Target, a phage baseplate protein from Oceanospirillaceae (possibly a single domain of it): MIGLSRKTGQLLSGWDYFTELAEDALTTQLGSREKRRDYGSRLPELLSRITGDDVLMLAKVYAAQTFVHPPNNLAHFFKADRILAGRHDTGLWLKISGIWQGKPVQFEVSVYANRP

Starting binder, a 73-residue minibinder: QKLSRRIFREIFEELRELFEELMAEREEEEGEELSEEERREKFEEFVEYEFRLLADDEEMLREMMEEFREFMQ

Predicted structure:
């Protein structure tokens, strides 16, 4: 798999490109993309309730949903097997472990308040 | 304590909704409708997989599965 990085404009392939796709899906509010209204996650919704007792477990639930949600097209490449969540000063962090193309992998994504 | 009954119910409802979405897409692609028993078995497998992602350890996973089984009675 290959594509342009939305951060740098350079070509990415393989795992590097996948992690950008996953970050995009996790940080995009469902319904916010005009031509892809069923794309994304509910993770941005949690930023309005960041101090709630249930927010970290819901973050793990919403992240898990994102990887299997068919419109996101991530399940073909990656199967999650563990998700950890926490808070930082500007939002939420996730540490995600799983299997990508037969190899165990781990990566981290942050969901920021006021992200442009 | 990391999980209350209220939060468990919210998680369960989210998983049920996701399962229904996956089943609807499968039925559209394959044209196959599962029996109520087959659907229940698939749902239980799906829930166990998802709870394994969410639980901090095996003790928490066991507690979540116990709550799920009680709910399904």
């Amino acid at each position: 798999m290959i594509g342009l990085s939305r951060k740098t404009g350079q070509l990415l392939s393989g795992w590097d490109y996948f992690t950008e796709l996953a970050e995009d899906a996790l940080t995009t509010q469902l319904g916010s993309r005009e031509k892809r209204r069923d794309y994304g996650s509910r993770l941005p919704e949690l930023l309005s309730r960041i101090t709630g007792d249930d927010v970290l477990m819901l973050a793990k639930v919403y992240a898990a949903q994102t990887f299997v949600h068919p419109p996101n097209n991530l399940a073909h490449f990656f199967k999650a097997d563990r998700i950890l969540a926490g808070r930082h000063d500007t939002g939420l962090w996730l540490k995600i472990s799983g299997i990508w193309q037969g190899k165990p992998v781990q990566f981290e994504v942050s969901v920021y308040a006021n992200r442009p | 304590q990391k999980l209350s009954r209220r939060i468990f119910r919210e998680i369960f409802e989210e998983l049920r909704e996701l399962f229904e979405e996956l089943m609807a897409e499968r039925e559209e692609e394959e044209g196959e409708e599962l029996s109520e028993e087959e659907r229940r078995e698939k749902f239980e497998e799906f829930v166990e997989y998802e709870f394994r992602l969410l639980a901090d350890d095996e003790e928490m996973l066991r507690e979540m599965m116990e709550e799920f089984r009680e709910f399904m009675q």

The site on the target comprised a helical surface running from D54 to P71, with R42 and R49 nearby, and a strand from K79 to I83. All structures and binding effects below were model predictions, and experiments might show otherwise. The starting binder could not be placed on the target with confidence.

The first candidate was L18M+M65R, in binder helices 1 and 3, where neither original residue had contacts that could be assigned. Together, the mutations improved predicted affinity, and this design became the incumbent. M18 rested on target A64 and Q65, while R65 made no lasting contact. The flexible methionine may have helped seat helix 1, but neither mutation was tested alone.

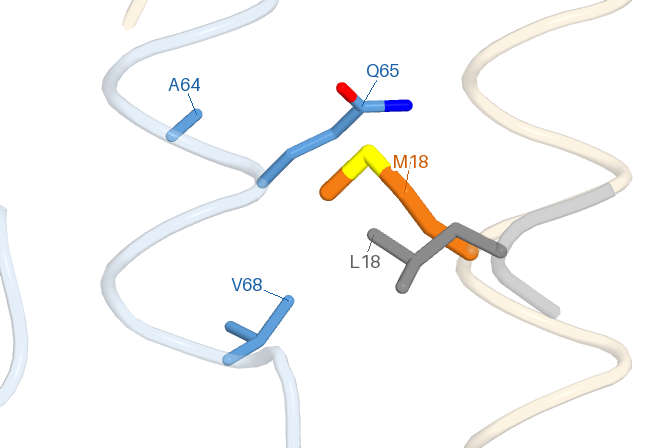
L18M beside target A64, Q65 and V68, with the old side chain gray, the new one orange and target residues blue. Each close-up shows one of several predicted models, with close polar atoms joined by dashes; the text goes by what most predictions agree on, which may be fewer bonds.

Y49G removed a helix 2 tyrosine that lay against target K79 and hydrogen-bonded to the backbone of A80. Predicted binding resembled the incumbent's, and Y49 stayed. Glycine kept neither contact, suggesting that the tyrosine contributed little net binding.

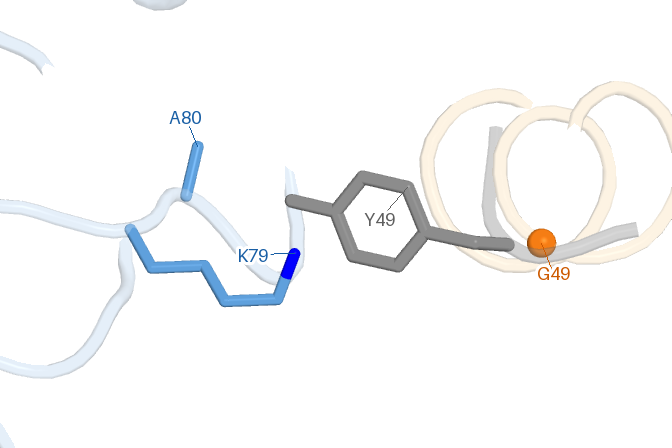
Y49G with target K79 and A80.

E10Q neutralized a helix 1 glutamate that touched target L58. The variant was predicted to bind much like the incumbent and was set aside. Q10 still touched L58, while binder M18 lost contact with target A64. The negative charge seemed to matter little.

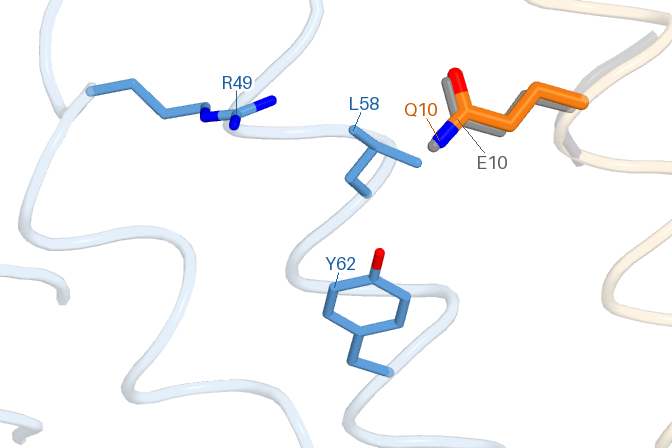
E10Q with target R49, L58 and Y62.

E10M put a nonpolar chain in place of the same glutamate against target L58. Modelled binding was essentially unaffected, so E10 remained. M10 kept that contact and binder I7 reached target D53, but the added hydrophobicity brought no evident benefit.

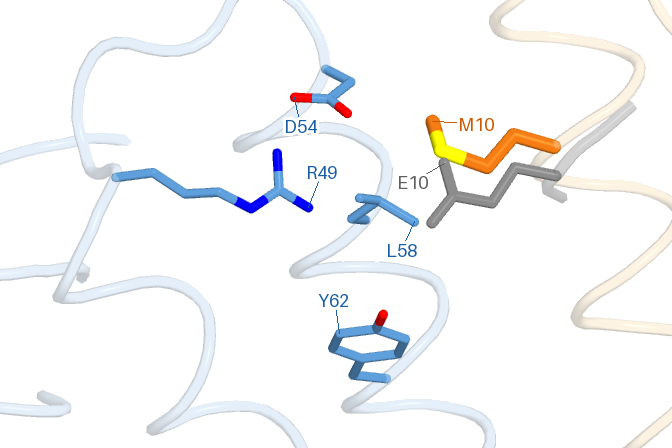
E10M with target R49, D54, L58 and Y62.

I7L altered a helix 1 residue that leaned on target D54. The result was a tighter predicted binder, which became the incumbent. L7 touched target M57 and L58 as well as D54. Moving the branch farther from the backbone probably let the side chain reach this nonpolar patch.

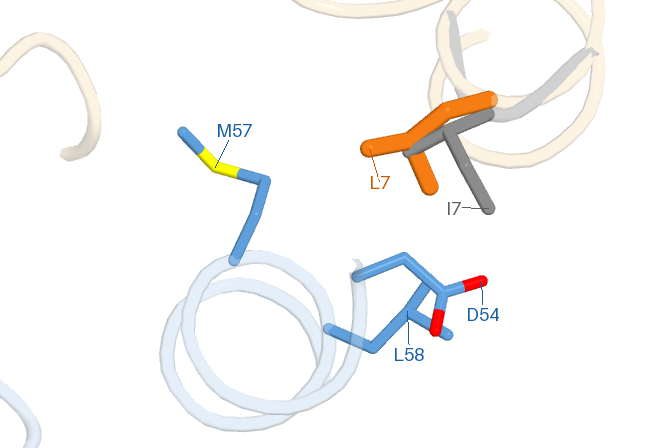
I7L with target D54, M57 and L58.

E10R reversed the charge of the glutamate, which now sat near the like-charged target D54 while touching L58. The model judged it beneficial, and it was carried forward. R10 kept the L58 contact and hydrogen-bonded to target Y62, despite lying near target R42 and R49. Since glutamine and methionine had also removed the negative charge without a gain, arginine's reach and new hydrogen bond were the likelier explanation.

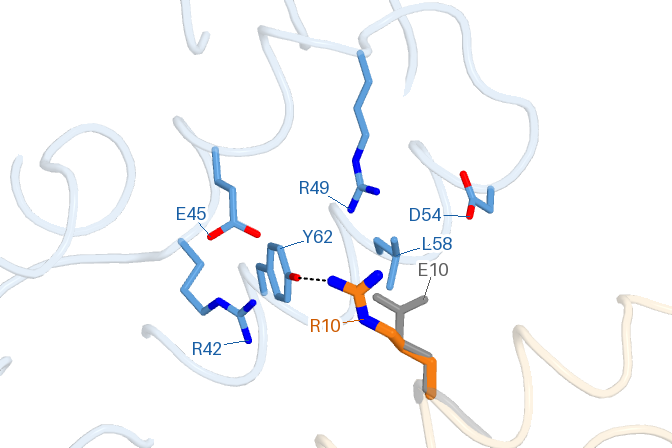
E10R with target R42, E45, R49, D54, L58 and Y62.

L54D changed a binder helix 2 leucine that packed against target K60 and V61 and shared a backbone hydrogen bond with K60. Predicted affinity was severely compromised, and the mutation was dropped. The binder no longer had a reliable placement. A short, charged side chain was probably costly to bury against this largely nonpolar surface, even with a lysine nearby.

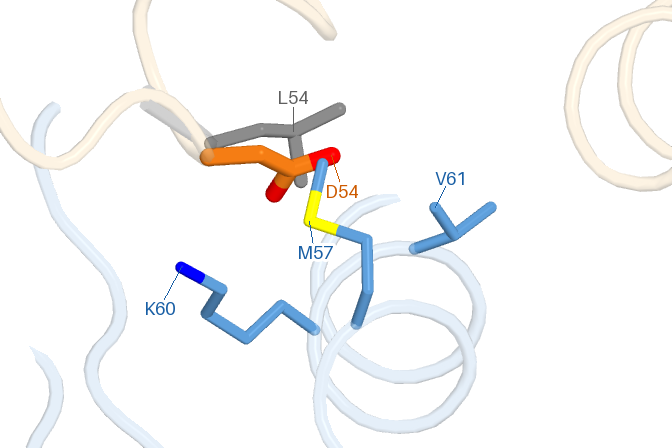
L54D with target M57, K60 and V61.

E14W replaced a helix 1 glutamate that formed a salt bridge with target R42 and touched V61. Predicted binding trailed the incumbent's by a wide margin, so E14 stayed. The tryptophan covered target L58, V61 and Y62, but the salt bridge was gone, and binder R10 lost its contacts with L58 and Y62. The ring apparently displaced interactions worth more than its own.

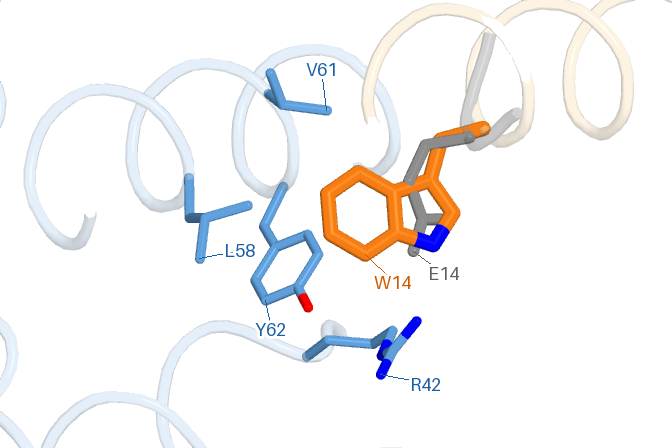
E14W with target R42, L58, V61 and Y62.

L53A shortened a helix 2 leucine that touched target A64 and A80 through I83, with a main-chain hydrogen bond to I83. The variant was predicted to bind more tightly and became the incumbent. A53 kept that bond and packed only against D81, while binder M18 gained target V68 and binder Y49 gained target D81. The smaller side chain may have let both helices settle more comfortably.

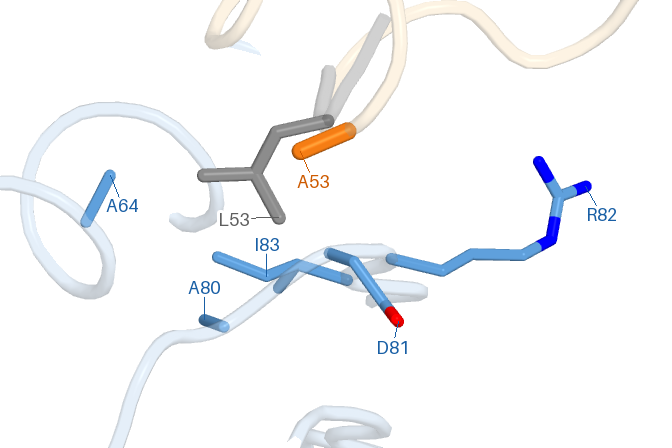
L53A with target A64, A80, D81, R82 and I83.

In E14A+R52F, the glutamate had bridged to target R42, touched V61 and hydrogen-bonded to Q65, while the helix 2 arginine only grazed target D81 and R82. Modelled binding was greatly diminished, and the pair was discarded. A14 touched only target Y62, and F52 found no stable partner. Helix 1 contacts rearranged, and binder Y49 left target K79. Losing the salt bridge was a plausible cause, consistent with E14W, though R52F could have contributed.

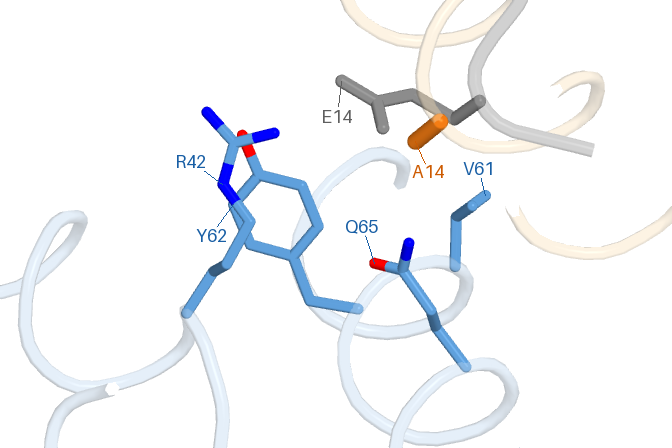
E14A with target R42, V61, Y62 and Q65.

E50D+L54A shortened two helix 2 residues, a glutamate that brushed target A64 and the leucine on target K60 and V61. This was a far looser predicted binder and was not kept. The binder shifted, with D50 touching target V61 and hydrogen-bonding to the Q65 backbone. A54 still reached K60 and V61, but binder R10 and E14 lost their packing on target L58 and V61, respectively. Alanine may have been too small to hold the arrangement, although its effect could not be separated from that of E50D.

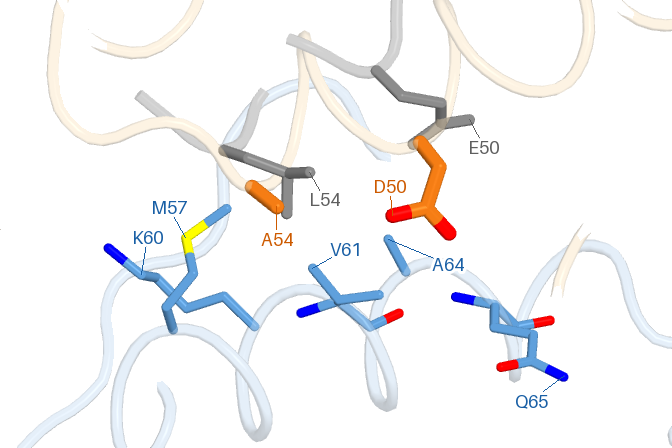
L54A and E50D with target M57, K60, V61, A64 and Q65.

L22V+L54I changed a helix 1 leucine resting on target V68 and, again, the leucine on target K60 and V61. The pair was computed to be beneficial and became the incumbent. V22 stayed on V68, and I54 packed against target M57 and K60, preserving the backbone hydrogen bond, while binder L7 lost target L58. Both positions remained nonpolar and perhaps fitted better, but neither could be credited alone.

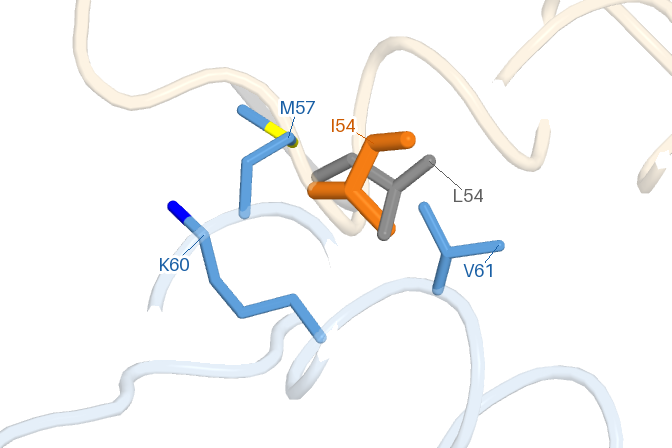
L54I with target M57, K60 and V61.

I11V+E21R altered two helix 1 residues. The isoleucine had packed against target M57 and V61, and the glutamate against target H69 and P70, with a hydrogen bond to H69. Predicted affinity was compromised, and the incumbent stood. V11 lost M57, while R21 lost the hydrogen bond and only skimmed H69 and P70. Either loss could have explained the decline.

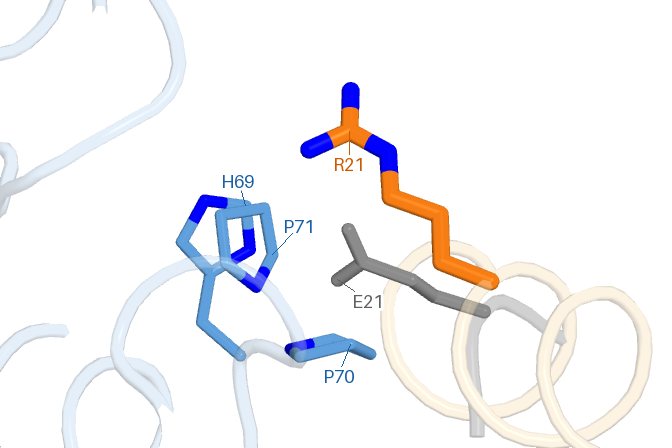
E21R with target H69, P70 and P71.

I54Q made polar the binder isoleucine lying on target M57 and K60. Predicted binding fell far behind the incumbent's, and I54 stayed. Q54 kept the backbone hydrogen bond and touched K60 and V61, but not M57. Binder E14 slipped from target V61 to Y62, and binder D56 lost its backbone hydrogen bond with target R82. Alongside the aspartate and alanine variants, this suggested a need for both bulk and hydrophobicity.

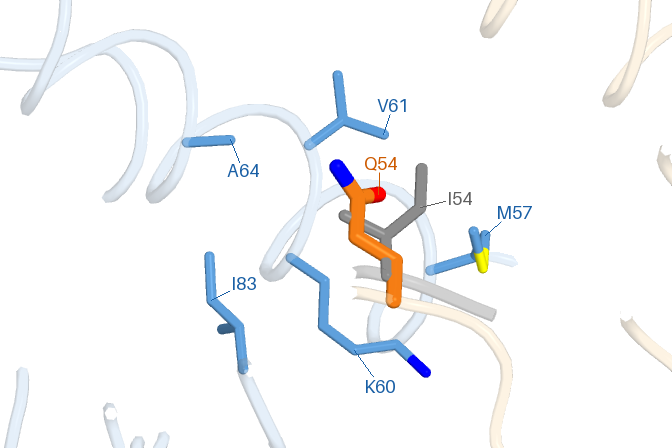
I54Q with target M57, K60, V61, A64 and I83.

E25A trimmed a helix 1 glutamate that touched target P70. The variant was predicted to bind about like the incumbent and was not adopted. Alanine still reached P70, so the carboxylate seemed dispensable.

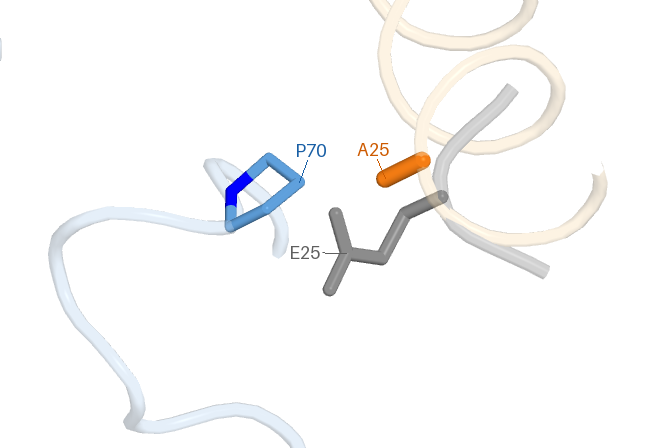
E25A with target P70.

E30A changed a helix 1 glutamate with no persistent target contact. Modelled binding was essentially unaffected, and E30 stayed. Alanine made no contact either, as expected for a position away from the interface.

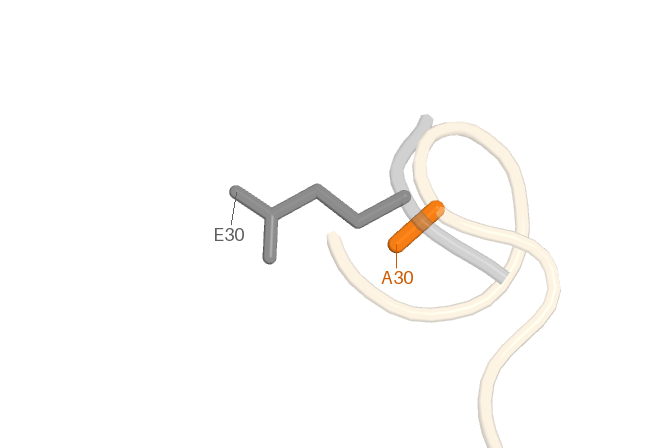
E30A, with no target residue near enough to be drawn.

The best design overall carried I7L+E10R+L18M+L22V+L53A+L54I+M65R. It was predicted to bind far better than the start, through a confidently modelled interface.

Final binder: QKLSRRLFRRIFEELREMFEEVMAEREEEEGEELSEEERREKFEEFVEYEFRAIADDEEMLREMREEFREFMQ

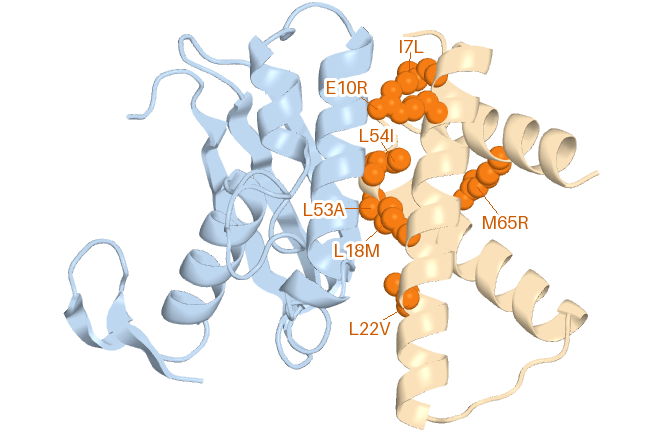
The final complex, with the target pale blue, the binder pale orange and side chains differing from the start as orange spheres.

For this target, the predictions favored nonpolar packing along its helical surface, flanked by specific polar contacts. Binder L7, I11 and I54 gathered on target M57, as did binder M60 and M64, which were never varied. Binder M18 and V22 covered target V68. Among the polar residues, the predictions favored binder E14 for its salt bridge with target R42, R10 for its hydrogen bond to target Y62 and, less certainly, E21 against target H69.

At the target strand, a small residue at binder position 53 was preferred, keeping the main-chain bond to target I83. The untested binder A55 and D56 added backbone hydrogen bonds with target R82, and D56 paired with target K60. Binder positions 25, 30 and 49 tolerated smaller residues. The predictions argued most strongly against polar or charged side chains at binder position 54 and tryptophan at 14, and, from paired mutations only, against alanine at either.